Engineer: The target is bacterial methylated-DNA--[protein]-cysteine S-methyltransferase, possibly a single domain of it.
Target sequence: MAGLELKGFNVYATQWGMGAAVFSKKGLAGIIFPQDNERLLKEEIAGRYDRLQHDKTLGLELTSTLGRYFNGEKVQFVYQLDYGQATEFECKIYDTLKSVSYGETLTYKELAQCCGRPKAARAVGNAMAKNPVPIVVPCHRVLKSDGSIGGWSGKRGWKERLLALEGILP
Starting minibinder, 86 residues: MSRNYKTPEEGDDELKQLPPPLAYHFLLAARLVMKLKEEEREKYYKKAKDIRNKFRESGGKISEEEIKKEFKKLIEEIKEQIKKEQ

Modelled complex:
Amino acid sequence: MAGLELKGFNVYATQWGMGAAVFSKKGLAGIIFPQDNERLLKEEIAGRYDRLQHDKTLGLELTSTLGRYFNGEKVQFVYQLDYGQATEFECKIYDTLKSVSYGETLTYKELAQCCGRPKAARAVGNAMAKNPVPIVVPCHRVLKSDGSIGGWSGKRGWKERLLALEGILP
Amino acid sequence: MSRNYKTPEEGDDELKQLPPPLAYHFLLAARLVMKLKEEEREKYYKKAKDIRNKFRESGGKISEEEIKKEFKKLIEEIKEQIKKEQ
Repeated sequence: MAGLELKGFNVYATQWGMGAAVFSKKGLAGIIFPQDNERLLKEEIAGRYDRLQHDKTLGLELTSTLGRYFNGEKVQFVYQLDYGQATEFECKIYDTLKSVSYGETLTYKELAQCCGRPKAARAVGNAMAKNPVPIVVPCHRVLKSDGSIGGWSGKRGWKERLLALEGILP
Repeated sequence: MSRNYKTPEEGDDELKQLPPPLAYHFLLAARLVMKLKEEEREKYYKKAKDIRNKFRESGGKISEEEIKKEFKKLIEEIKEQIKKEQ
């Protein structure tokens, strides 16, 4: 629905396949995790976006940095983000997460506290499920208070993979 | 300088005085302070509070980015002290 300003997508390559970064006029608006092959990636893009064009000139530094991240490099993402229709509270959560560096973690409760709503851990979880730009906004770095993984990254286990890549999981 | 010992979770008012990204850095600093020997904790926790107060009392004249750099420097100092105590 909020795709009126979308400019296109570019791709990034990893050891797990190809992913995509989706750009609006305002900045990075979406991240698609690596798919096993290009056909599956294109199907995923077509399922989420209407007639979005591949533009190899979009976000070259960002897609390069994503490739380095998946290669195990400790990177810092510096790129303008477009959170779309995120609420004020959701924007606070995403902006706070951007300050959580590679290899660092916090709990759902701590994130809620930082955002001024210490009792809103469930709402924090909902906001993270809606995160349009995972990896760059590192929702995978948020854990339960007991140290367990918490929220699911879907059936493919991406949260676990990202945490392992960063050395957070044993 | 002595006061009731609180974790960041129990000292929620400390975080409310900061924008969320800076609140995270204060929380990270406070968590690391808890790993120090007890006699060092008050010193470093006071440094974290001094940075927060500097930001709050500036009335917007000191940028979030400048304060973020001060927290990061303090966090590295605390990490170095933890290593020395091991």
Read every structure and every binding effect here as computed from models, not measured. The first variant is L15Q + P20M + Y24V. Would you classify it as affinity-enhancing, affinity-reducing or neutral toward the target?

Analyst: Affinity-reducing by prediction, and by a wide margin, so the starting design remains the incumbent. In the incumbent, binder Leu15 on helix 1 packs against target Gln113. On helix 2, Pro20 sits against Lys92 and Cys115, while Tyr24 packs on Ser99, Val100 and Leu106 and hydrogen-bonds to Glu104. The model finds no reliable placement for the variant, so its new contacts can't be read. Val24 is smaller and nonpolar, which probably costs both packing and that hydrogen bond, but the three substitutions can't be separated.

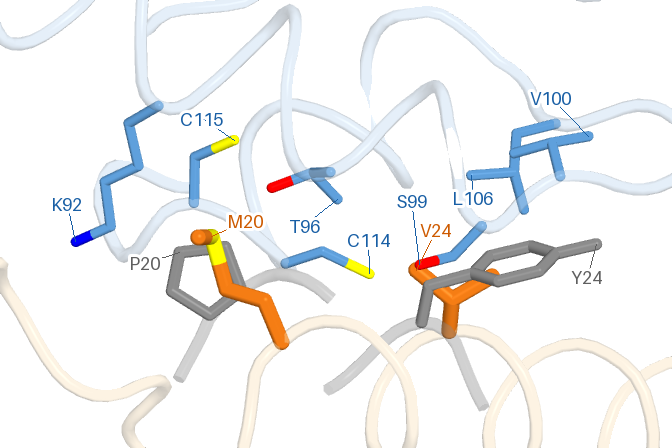
Close-up of Y24V and P20M, with the old side chains gray, the new ones orange, and target residues including Ser99, Leu106 and Cys115 blue. Throughout, dashed lines are the polar contacts of just the one model drawn; the text counts only contacts that most of the models share.

Engineer: Take P21A + A23P + L28K, all on helix 2. What is the verdict?

Analyst: Detrimental, the prediction says; the incumbent stays. Binder Pro21 lightly touches target Asp95, Thr96 and Ser99, Ala23 packs on Cys114, and Leu28 grazes Glu104. The variant's pose is too uncertain to show what replaces these contacts. One possible factor is size: proline is bulkier than alanine, and room beside Cys114 may be short.

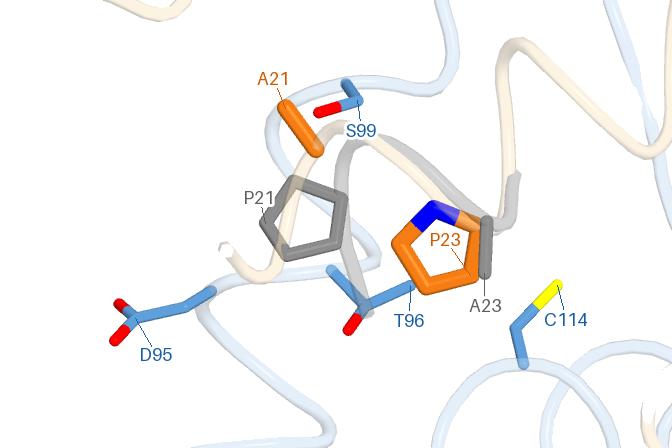
Close-up of P21A and A23P, with target residues Asp95, Thr96, Ser99 and Cys114.

Engineer: Would D12F + P20Q + L28D be considered an affinity-maturing change?

Analyst: No, it is predicted to erode affinity heavily, and it is not carried forward. Asp12, on helix 1, packs on target Pro118; Pro20 covers Lys92 and Cys115; Leu28 lies near Glu104. No dependable pose emerges for the variant. Asp28 would bring a negative charge toward the negative Glu104, a likely penalty, though the other two substitutions may contribute as much.

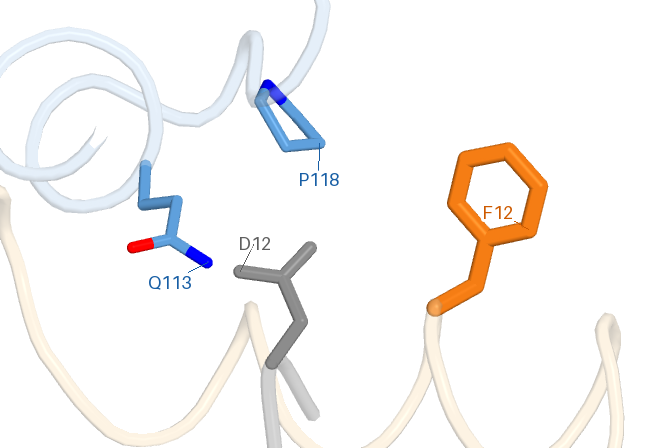
Close-up of D12F, with the variant laid onto the earlier design's pose, near target residues Gln113 and Pro118.

Engineer: Is E9Q + Y24L + R31H likely to make the binder stickier toward the target?

Analyst: No, the model expects it to be much less sticky, and the incumbent holds. Glu9 on helix 1 sits near target Glu110, a like-charge pairing that glutamine would relieve. Arg31 on helix 2 forms a salt bridge with Glu110 and a side-chain hydrogen bond to the backbone of Thr105. The new contacts are unresolved. Leu24 has no polar group to replace tyrosine's hydrogen bond to Glu104, which may outweigh any relief at position 9.

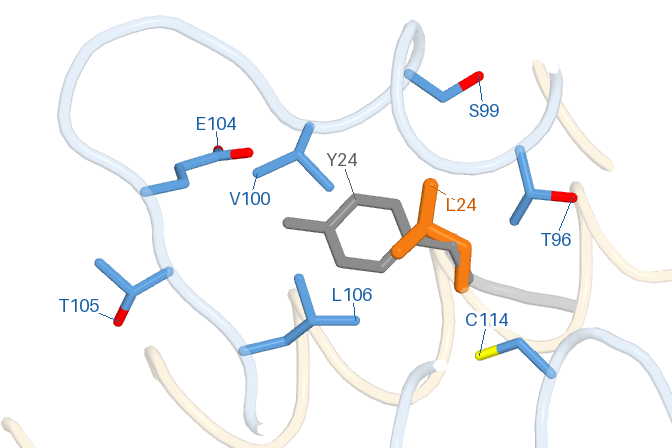
Close-up of Y24L, with target residues including Ser99, Glu104, Leu106 and Cys114.

Engineer: Now a single substitution, H25W on helix 2. Would it leave the binder binding the target any differently from the incumbent?

Analyst: Yes, more weakly, according to the prediction, so histidine stays. His25 makes only slight contact with target Ser99. Tryptophan offers a much larger aromatic surface, but the variant has no trustworthy pose, and the contacts don't explain the loss.

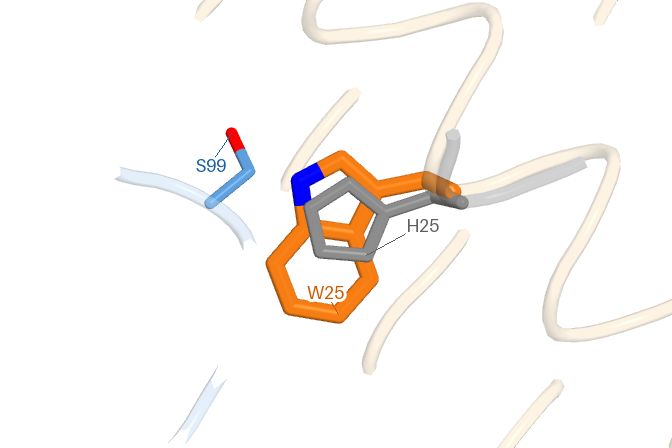
Close-up of H25W beside target residue Ser99.

Engineer: If E9Q + H25Q + L27F were made, would binding to the target suffer?

Analyst: Yes, binding is predicted to suffer, and the incumbent is kept. This pose can be read. Gln9 has no lasting target contact, so the like charge near Glu110 is gone. Gln25 hydrogen-bonds through its side chain to the backbone of Ser99, and binder Lys79 gains a salt bridge with Glu104. Against that, Leu27 had packed on Glu110 and Cys114, whereas Phe27 keeps only Glu110, and Asp12 loses Pro118. The lost packing may outweigh the new polar contacts.

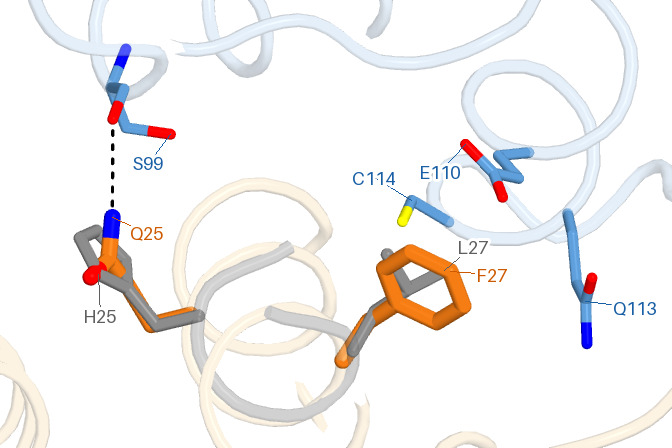
Close-up of L27F and H25Q, with target residues Ser99, Glu110, Gln113 and Cys114.

Engineer: How would you classify L27W alone: affinity-enhancing, affinity-reducing or neutral?

Analyst: Affinity-enhancing, by prediction, and it becomes the new incumbent. Trp27 keeps leucine's packing on Glu110 and Cys114 and adds Leu106. Tyr24 also gains packing on Cys114. Arg31 loses its salt bridge with Glu110, yet the variant still comes out ahead. The larger aromatic surface probably suits this patch.

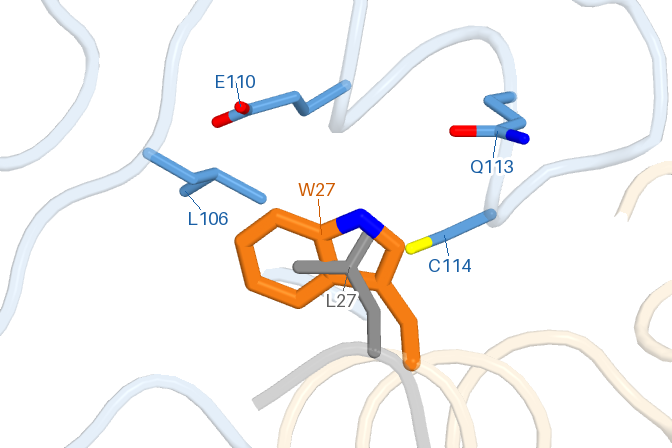
Close-up of L27W, with target residues Leu106, Glu110, Gln113 and Cys114.

Engineer: On that background, what is the verdict on T7I + L28R + R31K?

Analyst: Detrimental, with a large predicted loss; the L27W design remains the incumbent. Thr7, in a loop, has no steady target contact. Leu28 only grazes Glu104, and Arg31 still hydrogen-bonds to the backbone of Thr105. Arg28 would put a positive charge near negative Glu104, which looks attractive on paper, but the pose is unsettled and the contacts don't explain the loss.

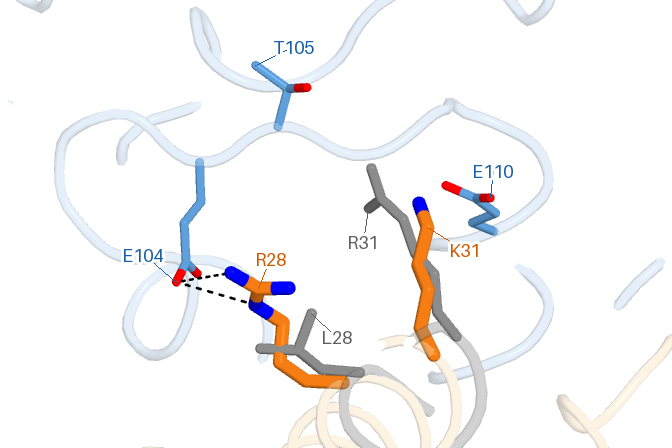
Close-up of L28R and R31K, with target residues Glu104, Thr105 and Glu110.

Engineer: Would P21A + H25W count as affinity-maturing?

Analyst: No, it is predicted to erode affinity strongly, and neither substitution is retained. Ala21 still touches Asp95 and Ser99 lightly but misses Thr96, and Trp25 touches Ser99 no better than histidine did. Pro20 gains packing on Asp95 and Thr96, and Trp27 gains a hydrogen bond to Gln113. Meanwhile Gln113 loses hydrogen bonds from Pro8's backbone and from Asp12, plus Leu15's packing. That loss around Gln113 is the likeliest reason.

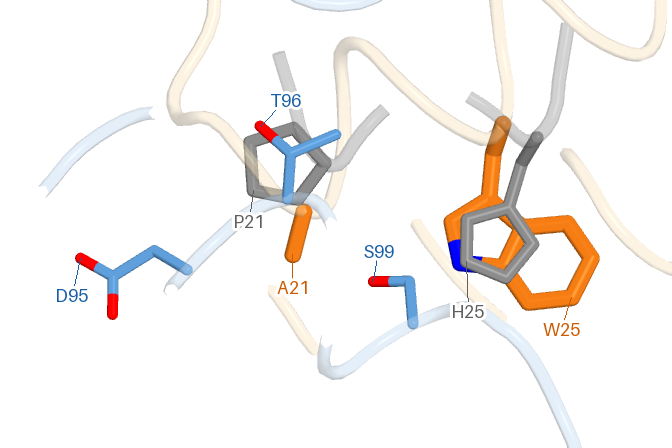
Close-up of P21A and H25W, with target residues Asp95, Thr96 and Ser99.

Engineer: Is L15T + P21D + Y24F likely to be stickier?

Analyst: No, likely far less sticky in the model's view, so the incumbent stands. Leu15 packs on Gln113, Pro21 brushes Asp95, Thr96 and Ser99, and Tyr24 packs on Ser99, Val100, Leu106 and Cys114. The variant's contacts can't be trusted. Asp21 would place a negative charge near negative Asp95, a plausible cost, but the three substitutions aren't separated.

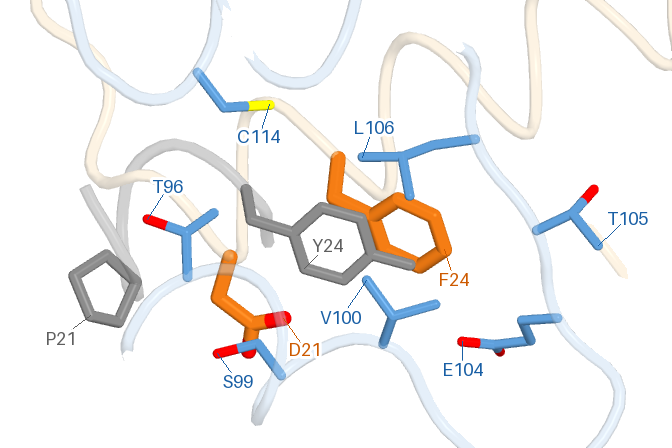
Close-up of Y24F and P21D, with target residues including Asp95's neighbor Thr96, Ser99, Leu106 and Cys114.

Engineer: Consider H25W + L28F + R52K. Would it bind any differently from the incumbent?

Analyst: Yes, more strongly, the prediction says, and all three substitutions are carried forward. Trp25 now packs on Ser99, where histidine only brushed it, and Phe28 packs on Glu104, where leucine did little. Position 52, on helix 3, has no steady target contact before or after. The two larger aromatic side chains probably help by covering more of the target, though neither is isolated here.

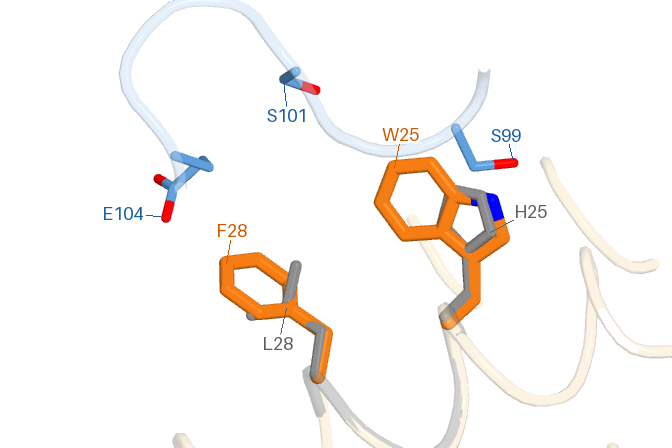
Close-up of H25W and L28F, with target residues Ser99, Ser101 and Glu104.

Engineer: If P20G + P21E were made, would binding suffer?

Analyst: Yes, severely by prediction, and the incumbent is unchanged. The whole pose shifts. Gly20 gives up the packing on Lys92 and Cys115 for a backbone hydrogen bond to Thr96. Glu21 trades Asp95 for packing and a salt bridge with Lys98, plus a backbone hydrogen bond to Ser99. Leu15 and Lys16 gain backbone hydrogen bonds to Lys92, and Leu15 packs on Gly116. But Pro8 and Asp12 lose their hydrogen bonds to Gln113, and Asp12 leaves Pro118. Glycine has no side chain to fill proline's place, which may contribute.

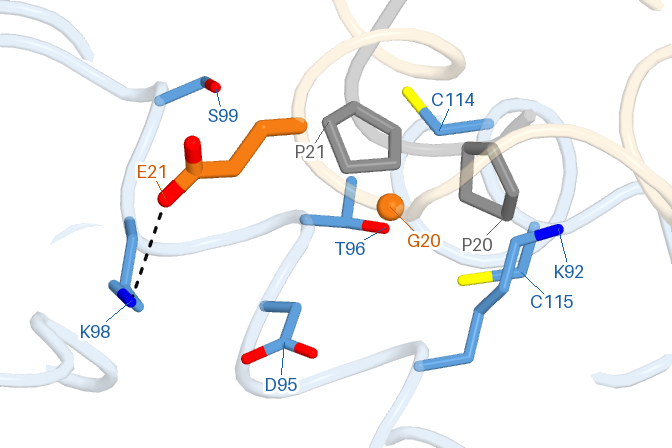
Close-up of P21E and P20G, with target residues including Lys92, Asp95, Lys98 and Cys115.

Engineer: How do you classify L15M + K16E, both on helix 1?

Analyst: Affinity-reducing, on the model's estimate; the incumbent stays. Met15 keeps the packing on Gln113, and Tyr24 gains Thr96. Lys16, however, packs on Gly116, and Glu16 makes no steady contact. Glutamate's shorter side chain may be part of the reason, though L15M is not ruled out.

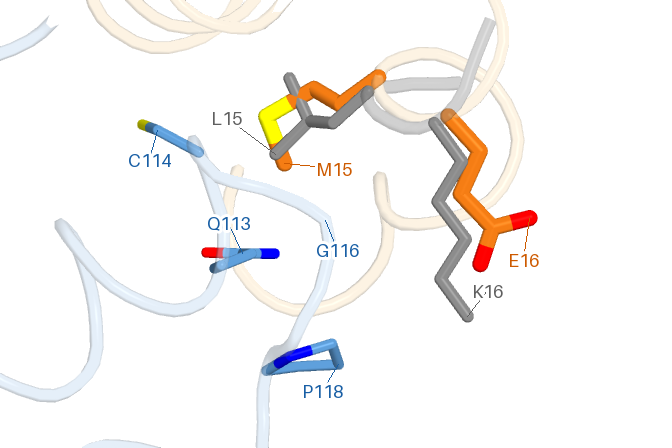
Close-up of L15M and K16E, with target residues Gln113, Cys114, Gly116 and Pro118.

Engineer: And the verdict on F28Y alone?

Analyst: Detrimental, with a large predicted drop, so Phe28 remains. Tyr28 keeps the packing on Glu104 and even adds a hydrogen bond to it, while Lys16 loses its packing on Gly116. The extra polar group may cost more than its hydrogen bond returns, but the contacts only partly explain so large a drop.

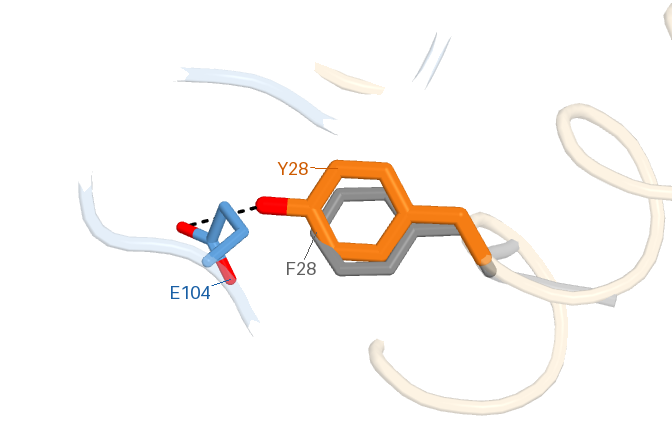
Close-up of F28Y beside target residue Glu104.

Engineer: Would K16T alone be an affinity-maturing change?

Analyst: No, it is predicted to erode affinity, and Lys16 is kept. Thr16 only skims Gly116, where lysine packs, while Tyr24 picks up Thr96. The shorter side chain probably covers Gly116 less well.

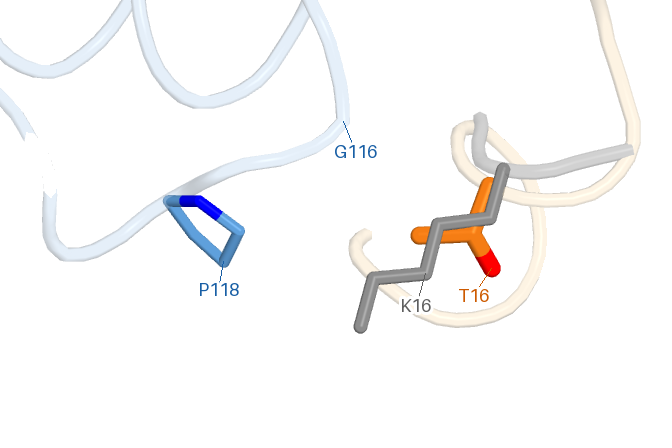
Close-up of K16T, with target residues Gly116 and Pro118.

Engineer: Is G11L + R31K likely to make the binder stickier?

Analyst: Yes, likely stickier by prediction, and this variant becomes the incumbent. The contacts don't show why. Leu11 on helix 1 touches Gln113 as lightly as glycine did, and Lys31 only grazes Thr105, losing arginine's hydrogen bond to its backbone. Neither substitution can be credited alone.

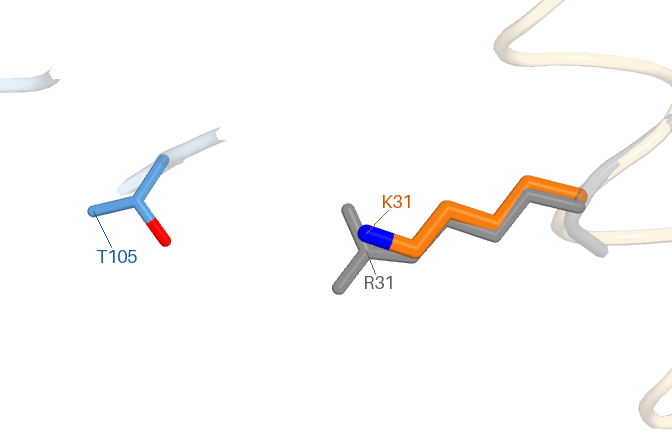
Close-up of R31K beside target residue Thr105.

Engineer: Would P20D leave the binder binding any differently from that incumbent?

Analyst: Yes, much more weakly, according to the model, so Pro20 stays. Asp20 still packs on Lys92 and Cys115, and Lys79 gains a salt bridge with Glu104. Yet Pro21 loses Asp95 and Ala23 loses Cys114. Swapping a nonpolar side chain for a charged one may disfavor this packed spot, even with positive Lys92 nearby.

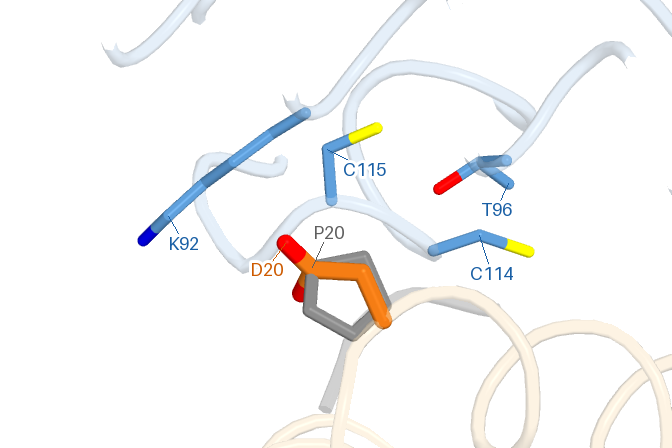
Close-up of P20D, with target residues Lys92, Thr96, Cys114 and Cys115.

Engineer: Which design is best overall?

Analyst: The G11L + R31K variant, which also carries L27W, H25W, L28F and R52K. It is predicted to bind far better than the starting design, with a confidently modelled interface.
Final design: MSRNYKTPEELDDELKQLPPPLAYWFWFAAKLVMKLKEEEREKYYKKAKDIKNKFRESGGKISEEEIKKEFKKLIEEIKEQIKKEQ

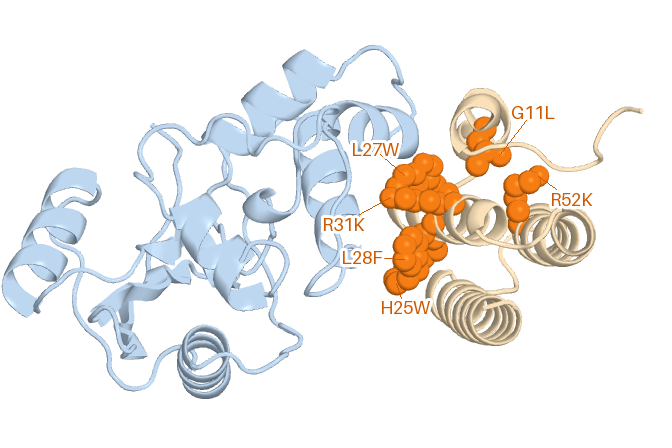
The whole final complex, target pale blue and binder pale orange, with side chains that differ from the start shown as orange spheres.

Engineer: What does this target want from a binder?

Analyst: The predictions favor a helix 2 that presents a closely packed, largely nonpolar and aromatic face. Trp27 has the clearest support: alone, it improves on leucine by covering Leu106, Glu110 and Cys114. Phe28 against Glu104 belongs to a favorable combination, and adding a hydroxyl there is costly. Trp25 on Ser99 is context-dependent: it loses alone and with P21A, but is part of a gain alongside Phe28.

Keep Pro20 against Lys92 and Cys115; aspartate alone is costly, and methionine, glutamine and glycine all fall in losing combinations. Keep Tyr24 too, since valine, leucine and phenylalanine each appear only in losing combinations. The same cautious case supports Pro21 by Asp95 and a small Ala23 by Cys114.

On helix 1, Lys16 should stay long enough to cover Gly116, as threonine alone weakens predicted binding. Leu15 packs on Gln113, Pro8 and Asp12 hydrogen-bond to it, and Asp12 also meets Pro118; variants that lose these contacts fare poorly, though always with other changes.

Avoid trading packed nonpolar surface for a single new polar contact. Several variants gain a hydrogen bond or salt bridge and are still predicted to bind worse.